User: The target is an AhpC/TSA family protein from Actinomycetes, possibly just one domain of it, and the binder is a nanobody.

Target sequence: MTALTTRAALAATAVLLAATACSSGTDLADVDYYLDLSDDPMPASEMELSTLDGDPWHFTDVADDRLTLLFFGYTSCPDVCPMTMAEIALALENAEADAEDFDVVMVTSDPARDTGEQLRSWLDRFDPDFQGVRGDIDVTVEAAMDYGVPIEAPQETDGEYLVSHGGRIIVLTPDGEAAGLFEEGVEADEIAELLPVLSGELL

Starting nanobody: QVQLQESGGGLVQPGGSLRLSCAASGSLAIYLAMGWYRQPPGKQREWVATIVGDYIANYADSVKGRFAISRDNAKNTVYLQMNDLKPEDTAVYYCNARRGTVRSWGQGTQVTVSS

The predicted pose of the binder on its target:
């Protein structure tokens, strides 16, 4: 009667809330944890990054028939980044069939330490289908700025190595445009509540 | 907010081990992240370890390989196993629970590593 039982209980609660939200007709403008940009989406970033296999990757390379949950973060992050990935993973698990319309991409803000192997193994702890992206840090900073989630390049100060992350989850359309942002600290049941609404409105 | 109380601190020689416990007054199951922070003498509080659900545990570089964080939601308790202790591990250790942007802190327990 361990963490799996606890997660199953939480999942059941989230499923009940999601079902109630679906029957009540959740409006994107009415929730505090999401900024709806669908009337004026942010254009796709033109920045070129790389897949973990070293192939070129652009934000327009996302799937034609799916939305993408995009996050800028790093694997050595104390709590925000692993919490964010865990909330997404739990939300997709709770959403069942509604999750099929969504991909997940994390772009590392610390490419010097987040090698392809490191980032792959870290993301596998959450979901083997989560995609990792890495590239030149200056290009990454520009891409984050293009989506309104500015980060800074890692800095070494007084023997400390300080790394930035984006904080919010970006919802990309198939064209690579940002149609909305989940606020930092959003929880899995909140994400799951919106998934069917997002796919219905944006796909 | 949950009330947190640490225990298990004390005086230990270099190379020794301690296990810290953090007991909660209510359910920990709703707090996705639990963590340990420490405040060395005369310094600011610094991060030690975080455990996020059943997914992952992250550690500061200075303790990686020596410390292990775990949680037991059924007992509403978080643990920090500290091995191969060094004088620089001397600090007040604080437990932390996080859900969304909400953070709850314990009162702290003193760990002193001295020969």

What is the site like?

Reply: The nanobody covers a target loop carrying Pro78 and Asp79, a helix running through Pro82, Met83, Ala86 and Glu87, a neighboring helix with Trp122, Arg125 and Phe126, and a loop around Glu187. Numbering is sequential along each chain, rather than by an antibody scheme. All structures and binding outcomes here are computed predictions, not measurements.

User: What does the edit T101L do in the nanobody's CDR3?

Reply: It is expected to help, and this candidate becomes the incumbent, the design to beat. Thr101 only grazes the target's Glu184 and Gly185, whereas leucine rests against both. Its longer nonpolar side chain probably covers that loop better.

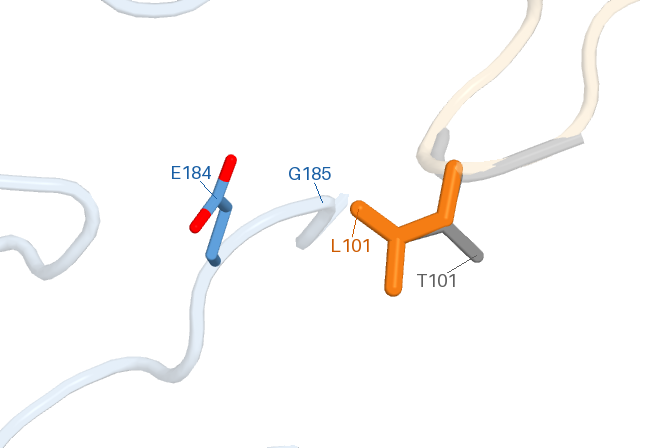
T101L beside target Glu184 and Gly185, with the old side chain gray, the new one orange and target residues blue. Only one of the repeated predictions is pictured each time, with dashes for its possible hydrogen bonds; the text goes by what most predictions agree on, which may be fewer bonds.

User: What about I56E in CDR2?

Reply: The candidate ranks lower. Ile56 lies against the target's Trp122, Arg125 and Phe126. Glutamate keeps some packing, reaches Pro82, hydrogen-bonds to Trp122 and forms a salt bridge with Arg125. Those gains may not repay the cost of burying a charge among aromatic rings.

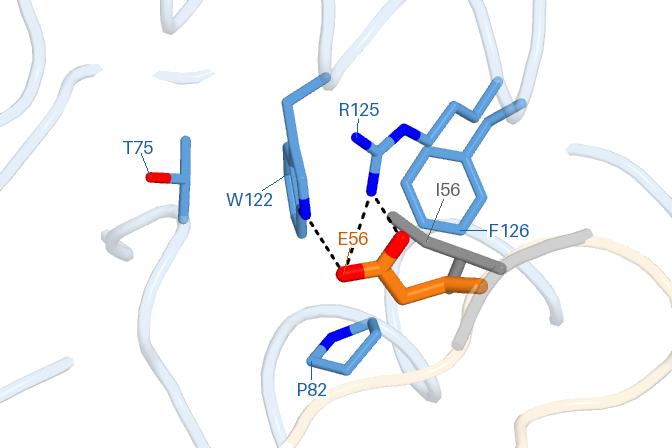
I56E with target Pro82, Trp122, Arg125 and Phe126.

User: And Y55W, next door?

Reply: That is expected to hurt. Both rings touch the target's Ala86, Ala89, Leu90 and Phe126, and both residues hydrogen-bond to Arg125 through their backbone. The unchanged contacts leave the decline unexplained.

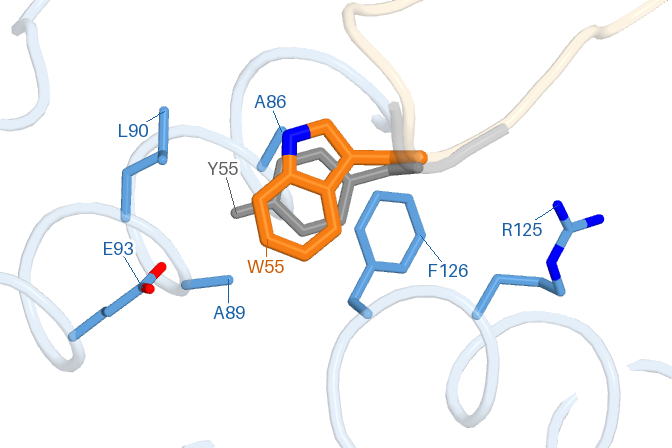
Y55W with target Ala86, Ala89, Leu90, Arg125 and Phe126.

User: How does L32G fare in CDR1?

Reply: It is expected to reduce affinity sharply. Leu32 sits on the target's Met83, Ala86 and Glu87, while glycine makes no lasting contact. The binder's Tyr55 also loses target Leu90, suggesting that leucine supports the surrounding fit.

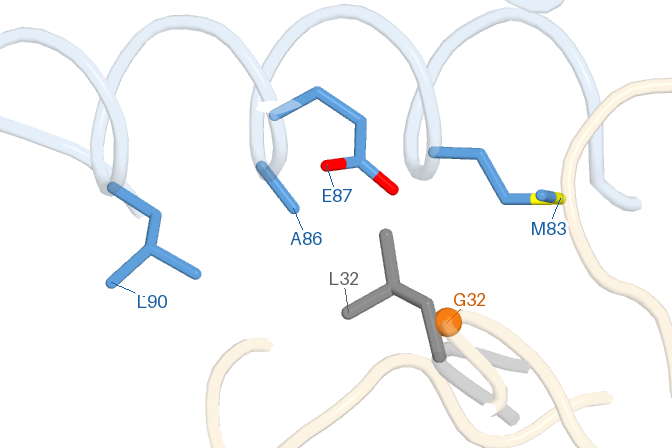
L32G with target Met83, Ala86, Glu87 and Leu90.

User: Suppose the edits are L32K/I56P/R98M.

Reply: Together they rank far lower. Lys32 gains a salt bridge with target Glu87 but loses Ala86. Pro56 keeps only Arg125 of isoleucine's three partners. In CDR3, Met98 still touches target Asp79 and Met83 but lacks arginine's bridge to Asp79. The binder's Val52 picks up Ala86, while its Asn58 loses hydrogen bonds to the backbone of target Thr75 and Cys77. No single edit can be blamed.

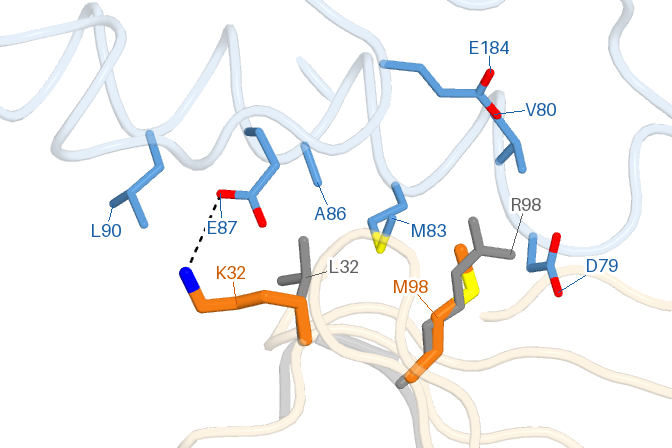
L32K and R98M with target Asp79, Met83, Ala86 and Glu87.

User: What happens with Y55E?

Reply: Expect it to hurt badly. Glutamate keeps the backbone hydrogen bond to target Arg125 but none of tyrosine's packing, and the binder's Ile56 loses Trp122. A charged group seems a poor substitute for a ring on this nonpolar patch.

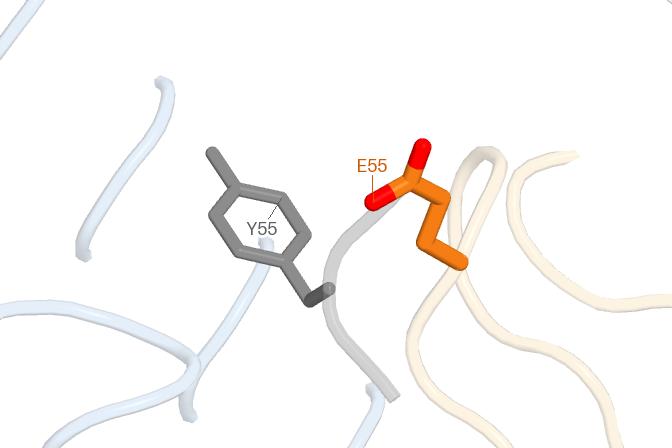
Y55E, with the old binder laid onto the new pose and no target residue close enough to draw.

User: And L101G?

Reply: It ranks far below the incumbent. Leucine packs against target Glu184 and Gly185, but with glycine the complex cannot be placed reliably. Lost packing and a floppier CDR3 are plausible causes.

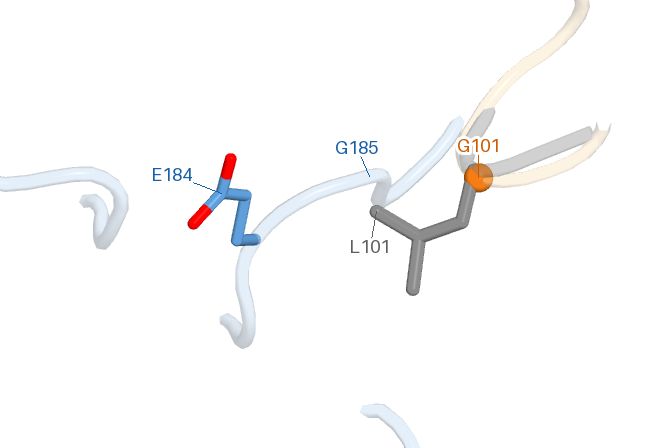
L101G with target Glu184 and Gly185.

User: How about R99Q/L101G/R103Y, all in CDR3?

Reply: A large drop in affinity is predicted. Arg99's packing on target Glu187, Leu101's on Glu184 and Gly185, and Arg103's salt bridge with Asp79 all dwindle to glancing contacts at most. L101G is very costly alone, so this says little about the other two.

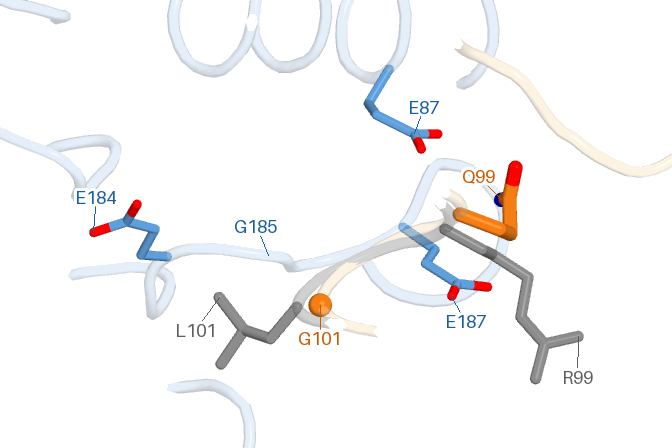
L101G and R99Q with target Glu184, Gly185 and Glu187.

User: What does V52Q/R99Y/R103Y give?

Reply: This candidate ranks much lower. In the incumbent, CDR2's Val52 covers target Pro82 and Met83, while the two arginines meet Glu187 and Asp79. The variant has no trustworthy pose. A polar glutamine may suit that nonpolar spot poorly, but the edits cannot be separated.

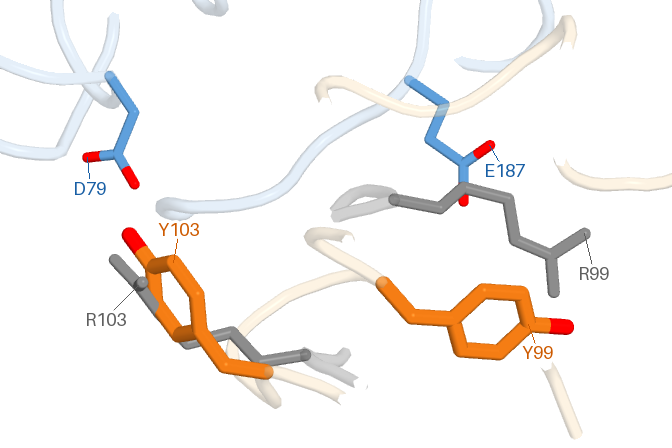
R99Y and R103Y, laid onto the earlier design's pose, with target Asp79 and Glu187.

User: And L32R/T50H/G100L?

Reply: The combination is expected to hurt greatly. It replaces Leu32 on the target helix, CDR2's Thr50, which hydrogen-bonds to the backbone of target Pro78 and touches Asp79, and CDR3's Gly100, which skims Met83 and Gly185. All three side chains grow, so crowding is possible, but the pose is too uncertain to tell.

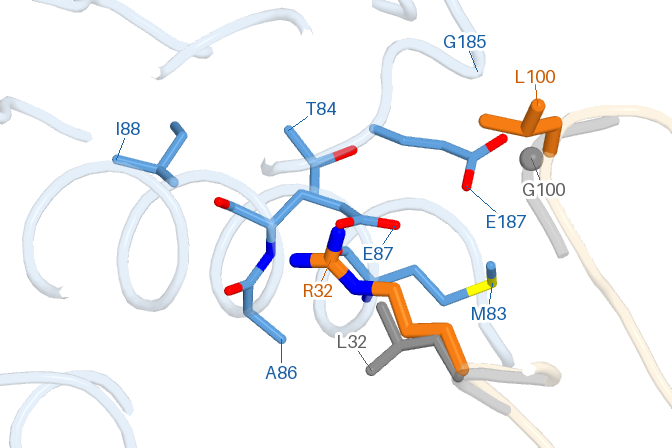
L32R and G100L, laid onto the earlier design's pose, with target Met83, Ala86, Glu87, Gly185 and Glu187.

User: Where does L32N/L101G/R103L land?

Reply: It ranks far lower. The edits remove the leucines that contact the target's Met83 helix and Glu184 loop, along with the arginine paired with Asp79. No dependable pose emerges, which L101G alone could account for.

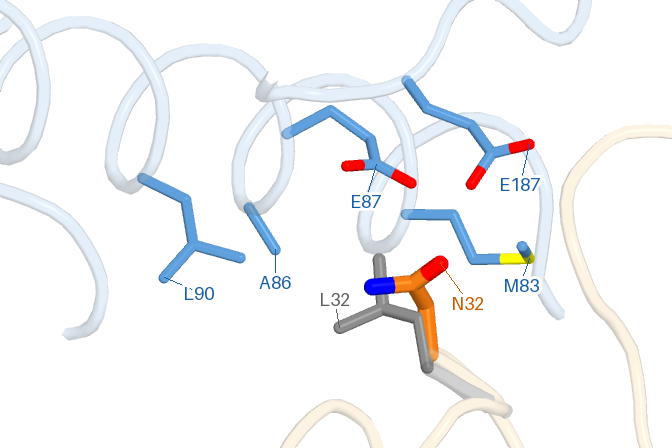
L32N, laid onto the earlier design's pose, with target Met83, Ala86 and Glu87.

User: What about R103G alone?

Reply: It is expected to enhance affinity, and joins T101L in the incumbent. Arg103's salt bridge with target Asp79 disappears and glycine makes no stable contact, so the contacts do not explain the gain. Perhaps the bridge is dispensable because the binder's Arg98 also pairs with Asp79.

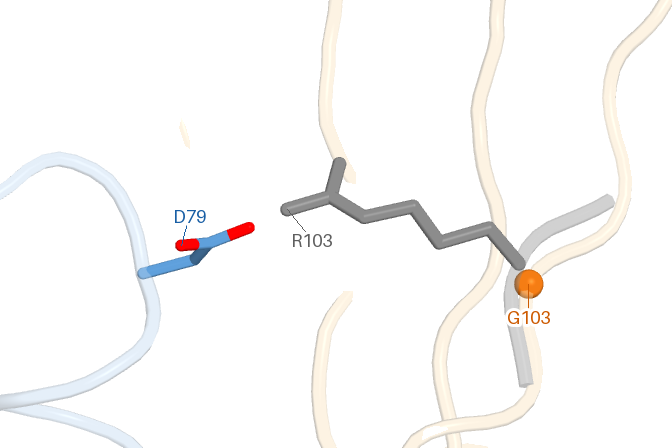
R103G with target Asp79.

User: How does L32I compare?

Reply: It ranks about level, so the incumbent stays. Isoleucine covers target Met83, Ala86 and Glu87 just as leucine does, consistent with their similar size and chemistry. The hydrogen bond to the backbone of target Pro78 passes from the binder's Thr50 to its Asn58.

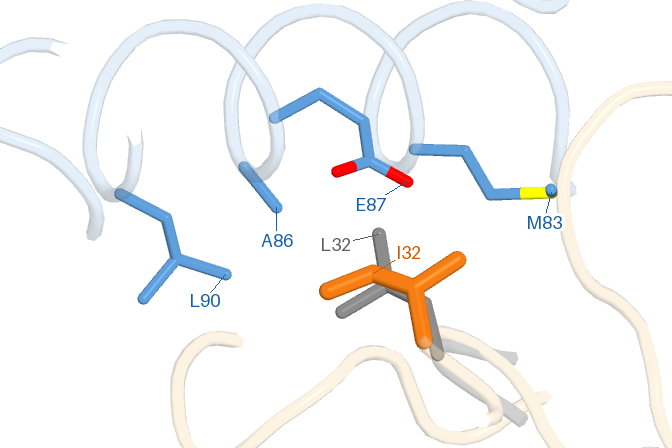
L32I with target Met83, Ala86 and Glu87.

User: And A33V in CDR1?

Reply: Affinity is expected to fall. Valine touches target Met83 as alanine does, but the binder's Leu32, Val52 and Arg98 all lose that methionine. The extra bulk appears to hold them away from it.

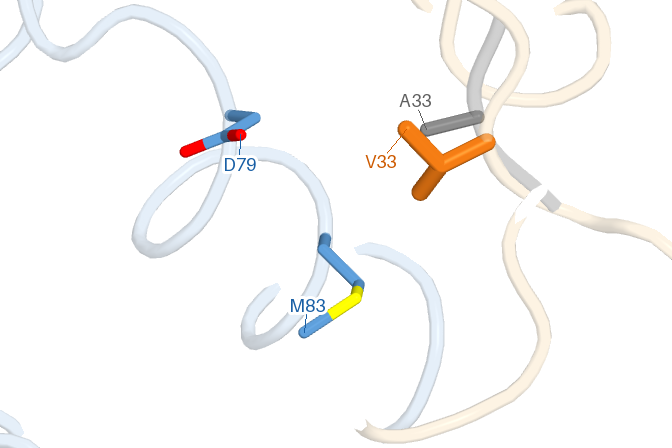
A33V with target Asp79 and Met83.

User: What comes of L32I/N58M/G100R?

Reply: It ranks higher, and all three edits enter the incumbent. Ile32 keeps leucine's contacts. In CDR2, Met58 trades asparagine's hydrogen bonds to the backbone of target Thr75 and Cys77 for packing on Ser76 and Pro82. Where Gly100 only brushes the target, arginine lies against Gly185 and Glu187, hydrogen-bonds to the Gly185 backbone and forms salt bridges with Glu187 and Glu190, a natural match for an acidic patch. The binder's Tyr55 also gains a hydrogen bond to the backbone of target Leu90. L32I is neutral alone, so the other two probably supply the gain, in unknown shares.

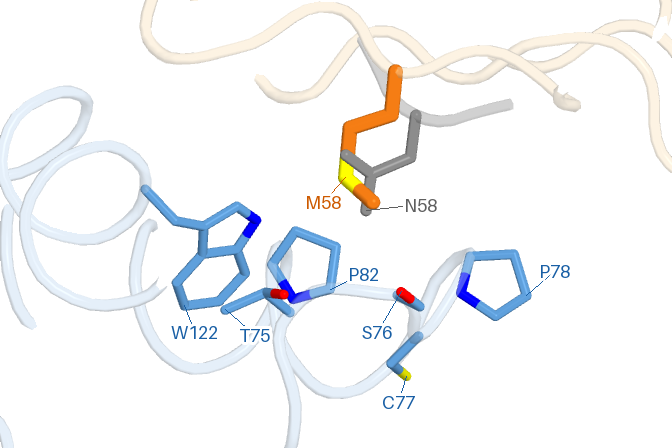
N58M with target Thr75, Ser76, Cys77 and Pro82.

User: What does A57T do in CDR2?

Reply: It is expected to hurt severely. Ala57 has no persistent target contact, and threonine adds a backbone hydrogen bond to target Arg125. However, the binder's Ile32 loses Ala86, and its Tyr55 loses Ala86 and Ala89. The branched side chain may shift the binder off that helix.

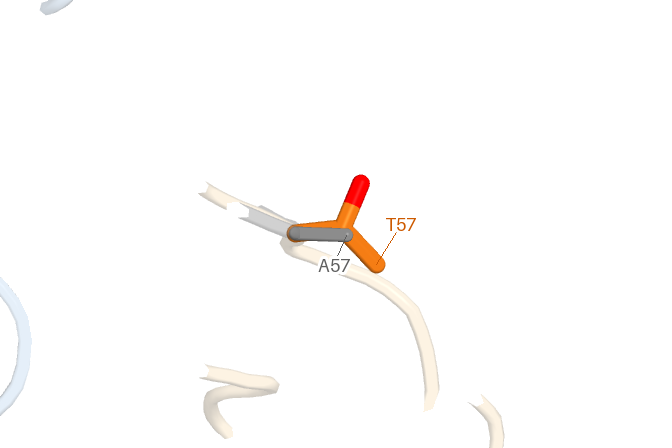
A57T, with no target residue close enough to draw.

User: And R98N?

Reply: That candidate ranks far lower. Arg98 packs against target Asp79 and Met83 and forms a salt bridge with Asp79. With asparagine, no reliable pose is found, probably because it has neither the reach nor the charge.

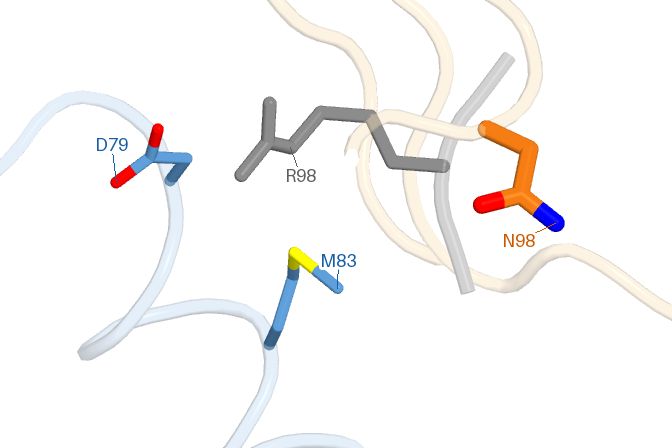
R98N, laid onto the earlier design's pose, with target Asp79 and Met83.

User: Which design is best overall?

Reply: The incumbent carrying L32I/N58M/G100R/T101L/R103G ranks far higher than the start, and its interface is predicted with confidence.

Final nanobody: QVQLQESGGGLVQPGGSLRLSCAASGSLAIYIAMGWYRQPPGKQREWVATIVGDYIAMYADSVKGRFAISRDNAKNTVYLQMNDLKPEDTAVYYCNARRRLVGSWGQGTQVTVSS

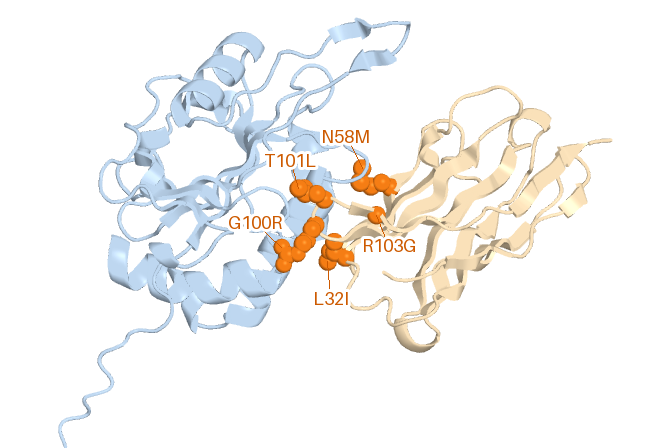
The final complex, with the target pale blue, the binder pale orange and side chains that differ from the start as orange spheres.

User: So what does this target want from a binder?

Reply: The predictions favor close nonpolar packing flanked by well-placed arginines. On the binder, that means leucine or isoleucine at 32 and a small alanine at 33 against the target's Met83 helix, tyrosine at 55 over Ala86, Ala89 and Phe126, isoleucine at 56 by Trp122, and leucine at 101 on Glu184 and Gly185. Arginine at 98 suits target Asp79. Methionine at 58 and arginine at 100, facing Glu187 and Glu190, are favored as a pair, while glycine is preferred to arginine at 103.

The predictions argue against glycine at 32 or 101, glutamate at 55 or 56, tryptophan at 55, asparagine at 98, and branched replacements for the alanines at 33 and 57. A new salt bridge or hydrogen bond is no assurance of a better design, especially when nearby packing is lost.